Side-chain choices for a minibinder against a heptose bisphosphate phosphatase

A surface that mixes hydrophobic side chains with carboxylates and open loop backbone poses an awkward problem: a binder has to cover the greasy parts without stranding polar groups away from water. The site considered here, on D-glycero-D-manno-heptose-1,7-bisphosphate 7-phosphatase from Thermosynechococcus vestitus, was such a surface, and the binder was a 77-residue miniprotein.

Target sequence: MPRPAVFLDRDGVLNQEVGYIHRLEDLQLIPGVAQAVRRLNDAGWFCCLASNQSGPARDYYSIDHVHALHHRLQELLAASAGAVLDAVYFCPDLSRPEGGVVADYAGWTTWRKPNTGMLVAAAWDHDLDLSRSVMVGDKATDIDLARNAGCYGILVQTGFGDRVLEGSYQHASQPDYIAEDLAAAVEWICTHLAPR

Starting binder: MIERLFEKLKELVASMGGELSRQEVHGRVAFYVDINGDWVFIFADPEKVERMTEEEIDEFVERAKRFILRYFKRFER

Folding the sequences together gives this model.
Amino acid sequence: MPRPAVFLDRDGVLNQEVGYIHRLEDLQLIPGVAQAVRRLNDAGWFCCLASNQSGPARDYYSIDHVHALHHRLQELLAASAGAVLDAVYFCPDLSRPEGGVVADYAGWTTWRKPNTGMLVAAAWDHDLDLSRSVMVGDKATDIDLARNAGCYGILVQTGFGDRVLEGSYQHASQPDYIAEDLAAAVEWICTHLAPR
Amino acid sequence: MIERLFEKLKELVASMGGELSRQEVHGRVAFYVDINGDWVFIFADPEKVERMTEEEIDEFVERAKRFILRYFKRFER
Repeated sequence: MPRPAVFLDRDGVLNQEVGYIHRLEDLQLIPGVAQAVRRLNDAGWFCCLASNQSGPARDYYSIDHVHALHHRLQELLAASAGAVLDAVYFCPDLSRPEGGVVADYAGWTTWRKPNTGMLVAAAWDHDLDLSRSVMVGDKATDIDLARNAGCYGILVQTGFGDRVLEGSYQHASQPDYIAEDLAAAVEWICTHLAPR
Repeated sequence: MIERLFEKLKELVASMGGELSRQEVHGRVAFYVDINGDWVFIFADPEKVERMTEEEIDEFVERAKRFILRYFKRFER
């Protein structure tokens, strides 16, 4: 039987939301997230990063820089709480109408949230059951992704989440749960859902 | 071997009432399955596929069938 997973956004969920992170040292964990990911690890959940990262498509930095940020993120999680991400998926692509200017990254928008491509790829690669999985994000597009993929959707109030709820960012959404932060989201997941 | 896999997947997807296409995405082949306006991807590494036996190709297709059927039932609780 395929297993469920917890899919986590990066910015505003794991690390502080500061726009485009040009320097590795500017990547800073939100307080408590490493411990929250460690709780998911200890409970037996498959933990997967799923983030839109259009810096390469916008020619702000290379795809290698995004890989370096993700390596740094995993180092910070490990150092803080021994926490592990079991897999990492990100979308470097952005269409030209949306502002993409690098041809190599202008064409594959089915990967970009709220399209389901990253979650589908993870499910294929790791034999995951999306219908029992969770997408945790701080944006309305993360909740749209969950709906499109048949996952549970949890909106955290860190990052852009408060502005989504206030109606000042993106659009209205209907998450299955609204959590103050990742720790609260993980508490709900571990209380209400099974990792197998 | 990738062409043979594509043809077998195309037959499978046609039997489900769908259409199959493919696209290279960052070193992988994405097989795009479209059924009645809904879609899913399955992915293959071309280098790994080229090393597959006929039996392994058939196993891949069976895995793909289970994955596709499960995905299109994702809203059924």

All structures and effects on binding were predicted by computer, and none was measured.

In the starting model, the binder's third strand and third helix lay against the target helix bearing Val120 and Trp124, while its C-terminal tail reached the target segment from Asn148 to Tyr152. Each mutant was made from the running best and compared with it.

F43I/R74S underperformed the starting design in silico by a wide margin. On the binder's third strand, Phe43 had touched the target's Trp111, Val120, Ala121 and Trp124. Isoleucine kept only the Trp111 contact and the backbone hydrogen bond to Trp124. In the tail, Arg74 had hydrogen-bonded to the backbone of target Asn148 and lain against Ala149 and Gly150, whereas serine merely grazed target Ser131. Both smaller residues gave up contacts, so the blame could not be assigned to either alone.

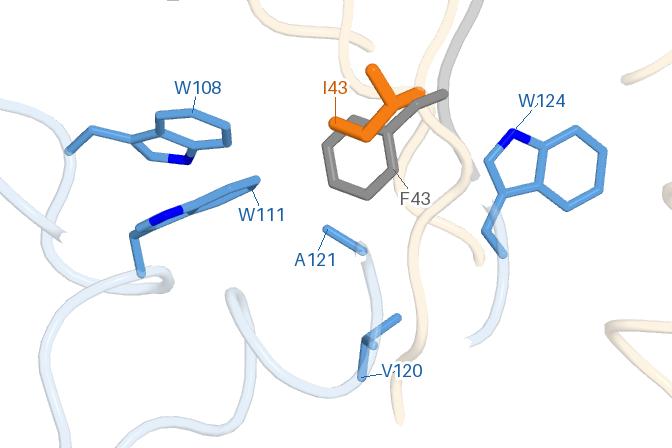
F43I, with the old side chain in gray, the new one in orange and target residues Trp108, Trp111, Val120, Ala121 and Trp124 in blue. Here and below, any dashes link polar atoms that lie close in one sampled model; a bond that most other predictions lack is treated as absent in the text.

R74N, made on its own, was predicted to be very harmful. Asparagine touched target Ser131 and hydrogen-bonded to the backbone of Ala149, but the bond to Asn148 was gone, as were the contacts of binder Gln23 and Val25 with target Trp108. A short neutral amide apparently could not stand in for arginine's reach and charged hydrogen-bonding group.

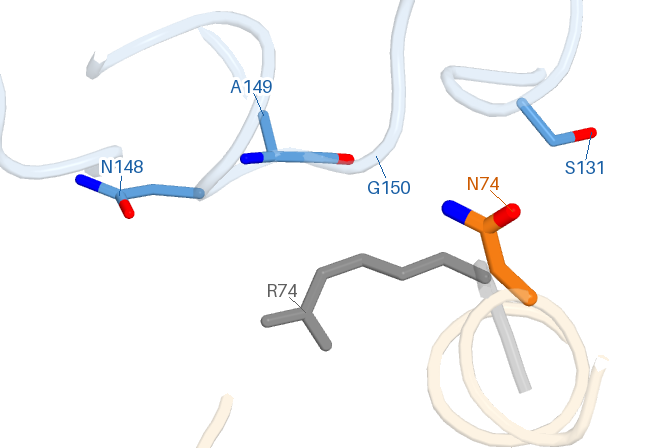
R74N beside target Ser131, Asn148, Ala149 and Gly150.

F43Y outperformed the starting design in silico and became the running best. Tyrosine retained the contacts with target Ala121 and Trp124, along with the backbone hydrogen bond, and now formed a hydrogen bond to target Trp111. It no longer touched Val120, but binder Phe41 picked up both that residue and Ala121. The likely advantage was a ring that still covered the helix while offering a hydroxyl to nearby polar groups.

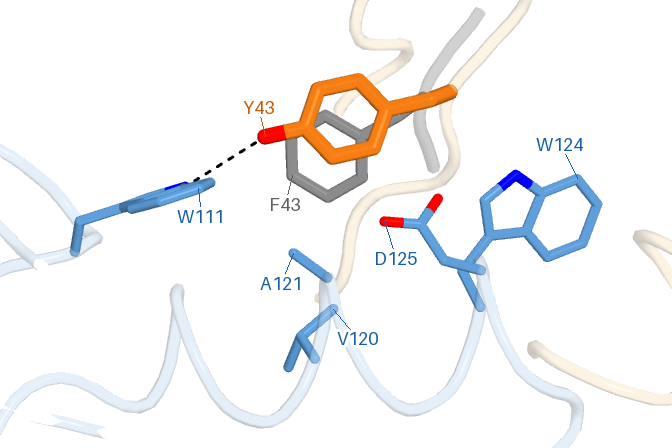
F43Y among target Trp111, Val120, Ala121, Trp124 and Asp125.

F67K/F75D, built on the Tyr43 design, underperformed severely in silico. Phe67 on the binder's third helix had covered target Val120, Ala123 and Trp124, and Phe75 in the tail had rested on target Gly150. The mutant could not be placed reliably on the target, so its contacts were unknown. Putting charges where nonpolar rings had been, particularly over a hydrophobic patch, was a plausible cause.

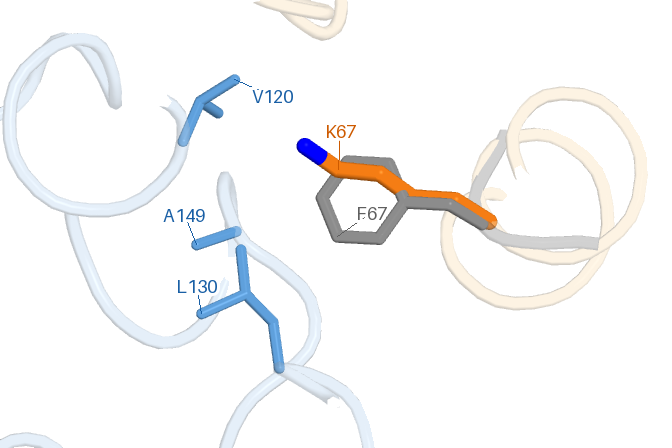
F67K, with the old binder laid onto the new pose, near target Val120, Leu130 and Ala149.

The pair R70E/R74A was predicted to do substantial harm. Binder Arg70, on the third helix, had leaned against target Pro2 and Asp129, and glutamate found no lasting partner, perhaps because the aspartate repelled it. Alanine at 74 only brushed target Ser131 and Gly150 and lacked the bond to Asn148. Binder Phe41 also lost its hold on the target helix, so the disturbance extended beyond the replaced residues.

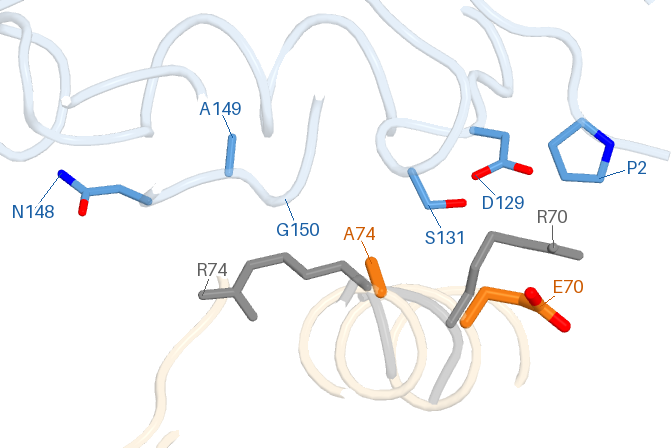
R70E/R74A with target Pro2, Asp129, Ser131, Asn148, Ala149 and Gly150.

With F60A/R77S, the design greatly underperformed the running best in silico. Phe60 on the binder's third helix had helped surround target Trp124. The terminal Arg77 had lain against target Tyr152 and hydrogen-bonded to the backbone of Ser131, Gly150 and Cys151. No trustworthy bound arrangement emerged for the mutant, and trimming either large side chain might have been responsible.

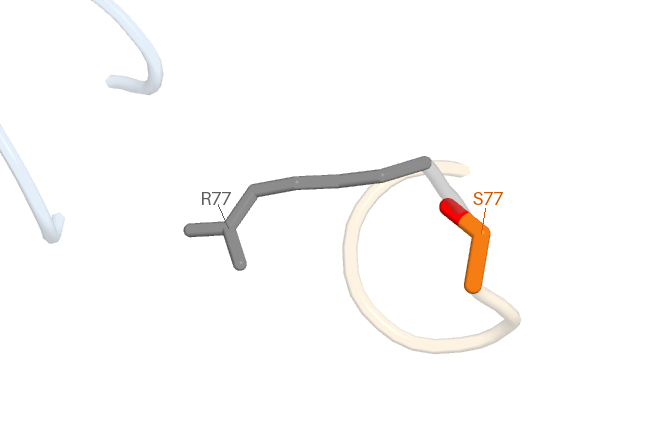
R77S, with the old binder laid onto the new pose and no target residue close enough to be drawn.

I42V was predicted to be harmless but offered no gain, so Ile42 stayed. This third-strand position touched target Trp124 with either side chain, suggesting that isoleucine's extra carbon mattered little. Both residues are beta-branched and suit a strand.

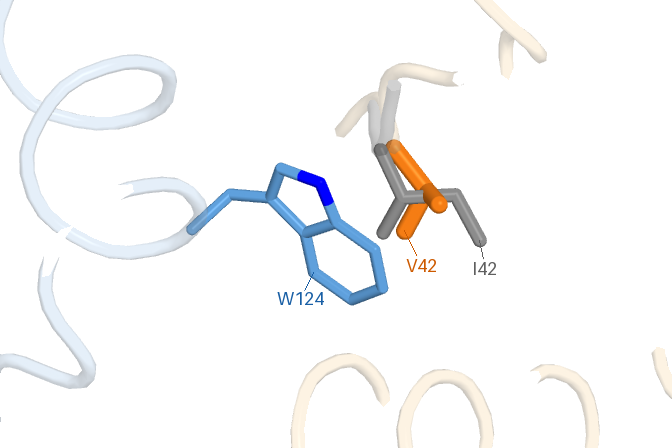
I42V next to target Trp124.

F41M/R63L came out as strongly harmful in the prediction. On the third strand, methionine kept Phe41's contacts with target Gly117 and Val120 and traded Ala121 for Thr110. On the third helix, Arg63 had lain along target Trp124 and hydrogen-bonded to its backbone, while leucine hardly reached it. Binder Tyr71 also lost its hydrogen bond to target Thr116. Poorer coverage of Trp124 may have contributed, but neither replacement was tested alone.

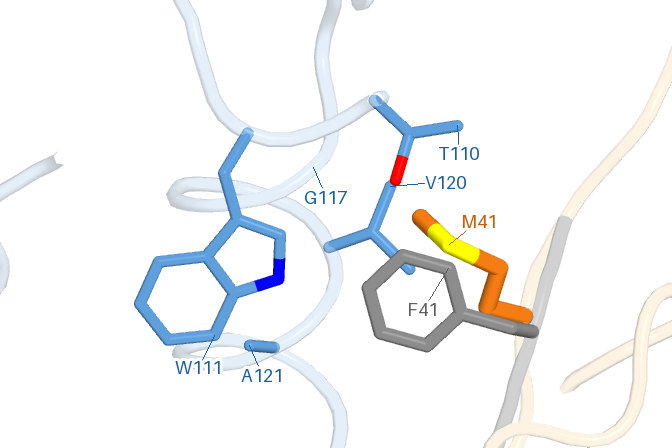
F41M with target Thr110, Trp111, Gly117, Val120 and Ala121.

V25H/R63K was predicted to be helpful, and both replacements joined Tyr43 in the running best. Val25, on the binder's first strand, had no persistent target contact in the parent, whereas histidine reached target Trp111. Lysine at 63 stayed against target Trp124, although without arginine's backbone hydrogen bond in this model. The benefit could have come from the new ring contact, from lysine's fit along the indole, or from both.

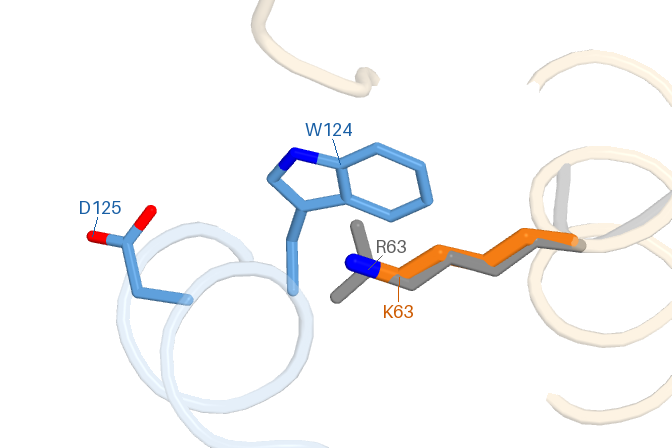
R63K beside target Trp124 and Asp125.

The single replacement R77Y underperformed the new running best heavily in silico. Arginine had bonded to the backbone of target Ser131 and Gly150 while resting on Tyr152, and tyrosine held no stable contact there. This spot seemed to favor a flexible, positively charged donor able to bridge separate backbone groups, something a rigid phenol does poorly.

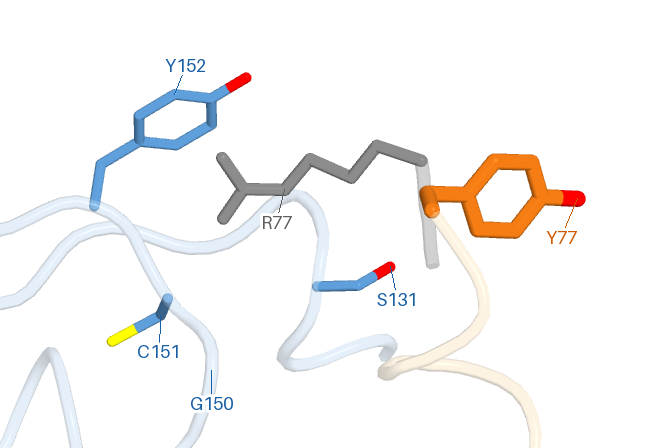
R77Y with target Ser131, Gly150, Cys151 and Tyr152.

F41T was essentially neutral in silico and was not carried forward. Binder Phe41 had covered target Gly117, Val120 and Ala121, yet threonine only skimmed Val120. Elsewhere, binder Lys63 gained a hydrogen bond to the backbone of target Trp124, and binder Tyr32 lost its contacts with target Thr110. The contacts did not readily explain the tie, which suggested that the ring at 41 contributed less than its footprint implied.

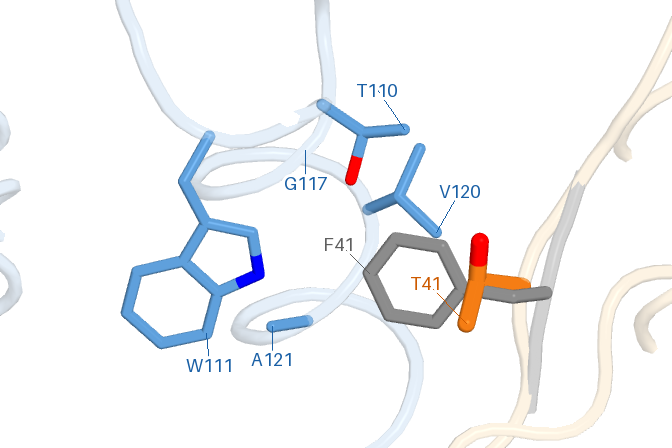
F41T facing target Thr110, Trp111, Gly117, Val120 and Ala121.

For K63R/R74K, the predicted harm was large. Arginine at 63 recovered its hydrogen bond to the backbone of target Trp124. Lysine at 74, however, made only glancing contact with target Asn148, losing the hydrogen bond and the contacts with Ala149 and Gly150. Since Arg63 had been present in earlier running bests, position 74 was the likelier culprit, which would mean that positive charge alone was insufficient there.

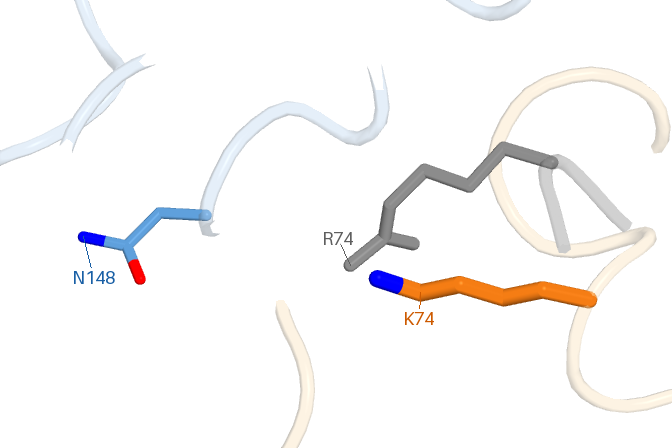
R74K near target Asn148, with the old binder laid onto the new pose.

Y71I/R74N underperformed by a long way in silico. Tyr71, on the binder's third helix, had hydrogen-bonded to target Thr116 and nestled against Val120 and Leu130, while isoleucine scarcely reached Leu130. Asparagine at 74 again bonded to the backbone of target Ala149 in place of Asn148. Because R74N had already been very harmful by itself in the predictions, the separate cost of isoleucine remained unknown.

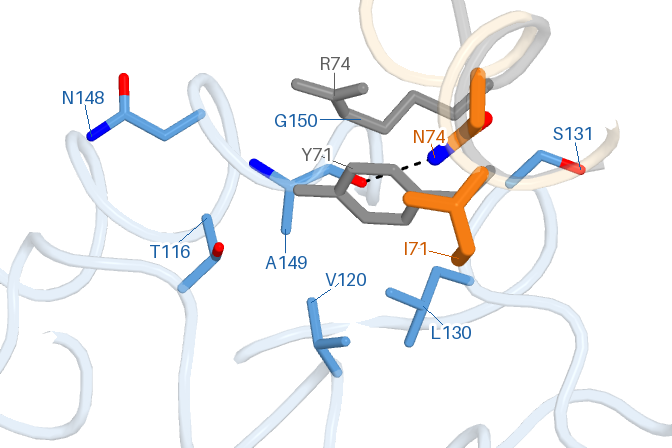
Y71I/R74N with target Thr116, Val120, Leu130, Ser131, Asn148, Ala149 and Gly150.

R70E/Y71W was predicted to be markedly harmful. Glutamate again lost Arg70's contacts with target Pro2 and Asp129. Tryptophan spread across target Thr116, Val120, Leu130 and Ala149 but made no hydrogen bond to Thr116. Meanwhile, binder Arg74 lost contact with Ala149, and binder Tyr43 no longer lay against target Trp124. Charge repulsion at 70 and crowding by the larger ring at 71 were both reasonable explanations.

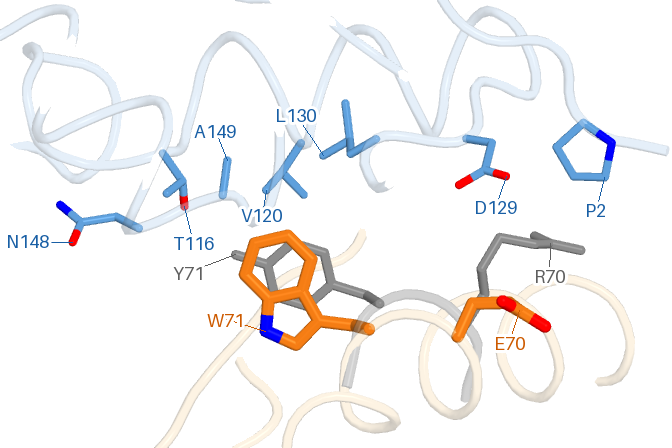
R70E/Y71W with target Pro2, Thr116, Val120, Asp129, Leu130, Asn148 and Ala149.

A30Y/Y71F slightly outperformed the running best in silico and was kept. Ala30, on the binder's second strand, had made no consistent contact, and tyrosine there reached far enough to hydrogen-bond to target Trp111. Phenylalanine at 71 gave up the bond to target Thr116 but stayed against Val120 and Leu130, suggesting that the hydroxyl was dispensable in this setting. Binder Tyr43 switched its side-chain hydrogen bond from target Trp111 to Asp125, while binder Arg28 lost its salt bridge to Asp125 and binder His25 left Trp111. These exchanges may explain why the net gain was small, and neither replacement could be credited alone.

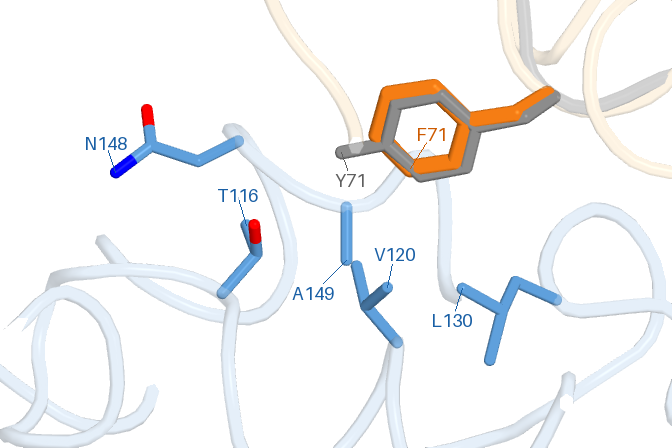
Y71F among target Thr116, Val120, Leu130, Asn148 and Ala149.

The best design overall was therefore V25H/A30Y/F43Y/R63K/Y71F. It far outperformed the starting binder in silico, and its interface was predicted with confidence.

Final binder: MIERLFEKLKELVASMGGELSRQEHHGRVYFYVDINGDWVFIYADPEKVERMTEEEIDEFVEKAKRFILRFFKRFER

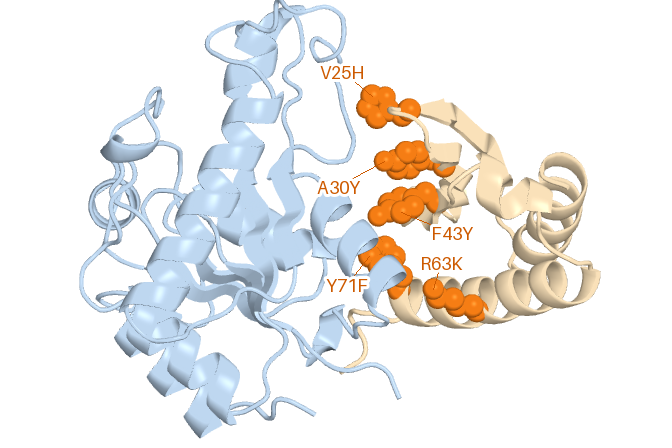
The whole final complex, with the target in pale blue, the binder in pale orange and the side chains that differ from the start as orange spheres.

Taken together, the predictions favored an aromatic-rich cover over the target's Val120 and Trp124, supplied by binder Tyr43, Phe60, Phe67 and Phe71, with a long basic side chain at 63 lying along Trp124. At the rim they favored tyrosines at binder positions 43 and 30, which could hydrogen-bond to target Asp125 and Trp111. Of the retained replacements, only F43Y was isolated as a predicted improvement. Binder positions 41 and 42 were more forgiving, accepting threonine and valine respectively.

The predictions also favored arginine at binder positions 74 and 77, where it reached the target backbone at Asn148, Ser131 and Gly150. Every mutant that changed either arginine fared much worse in silico, including a single replacement at each. Other changes to avoid, on the weaker evidence of paired replacements, were glutamate at binder position 70 near target Asp129, charges in place of Phe67 and Phe75, leucine at 63, tryptophan at 71, and smaller aliphatic residues in place of the rings at 43, 60 and 71.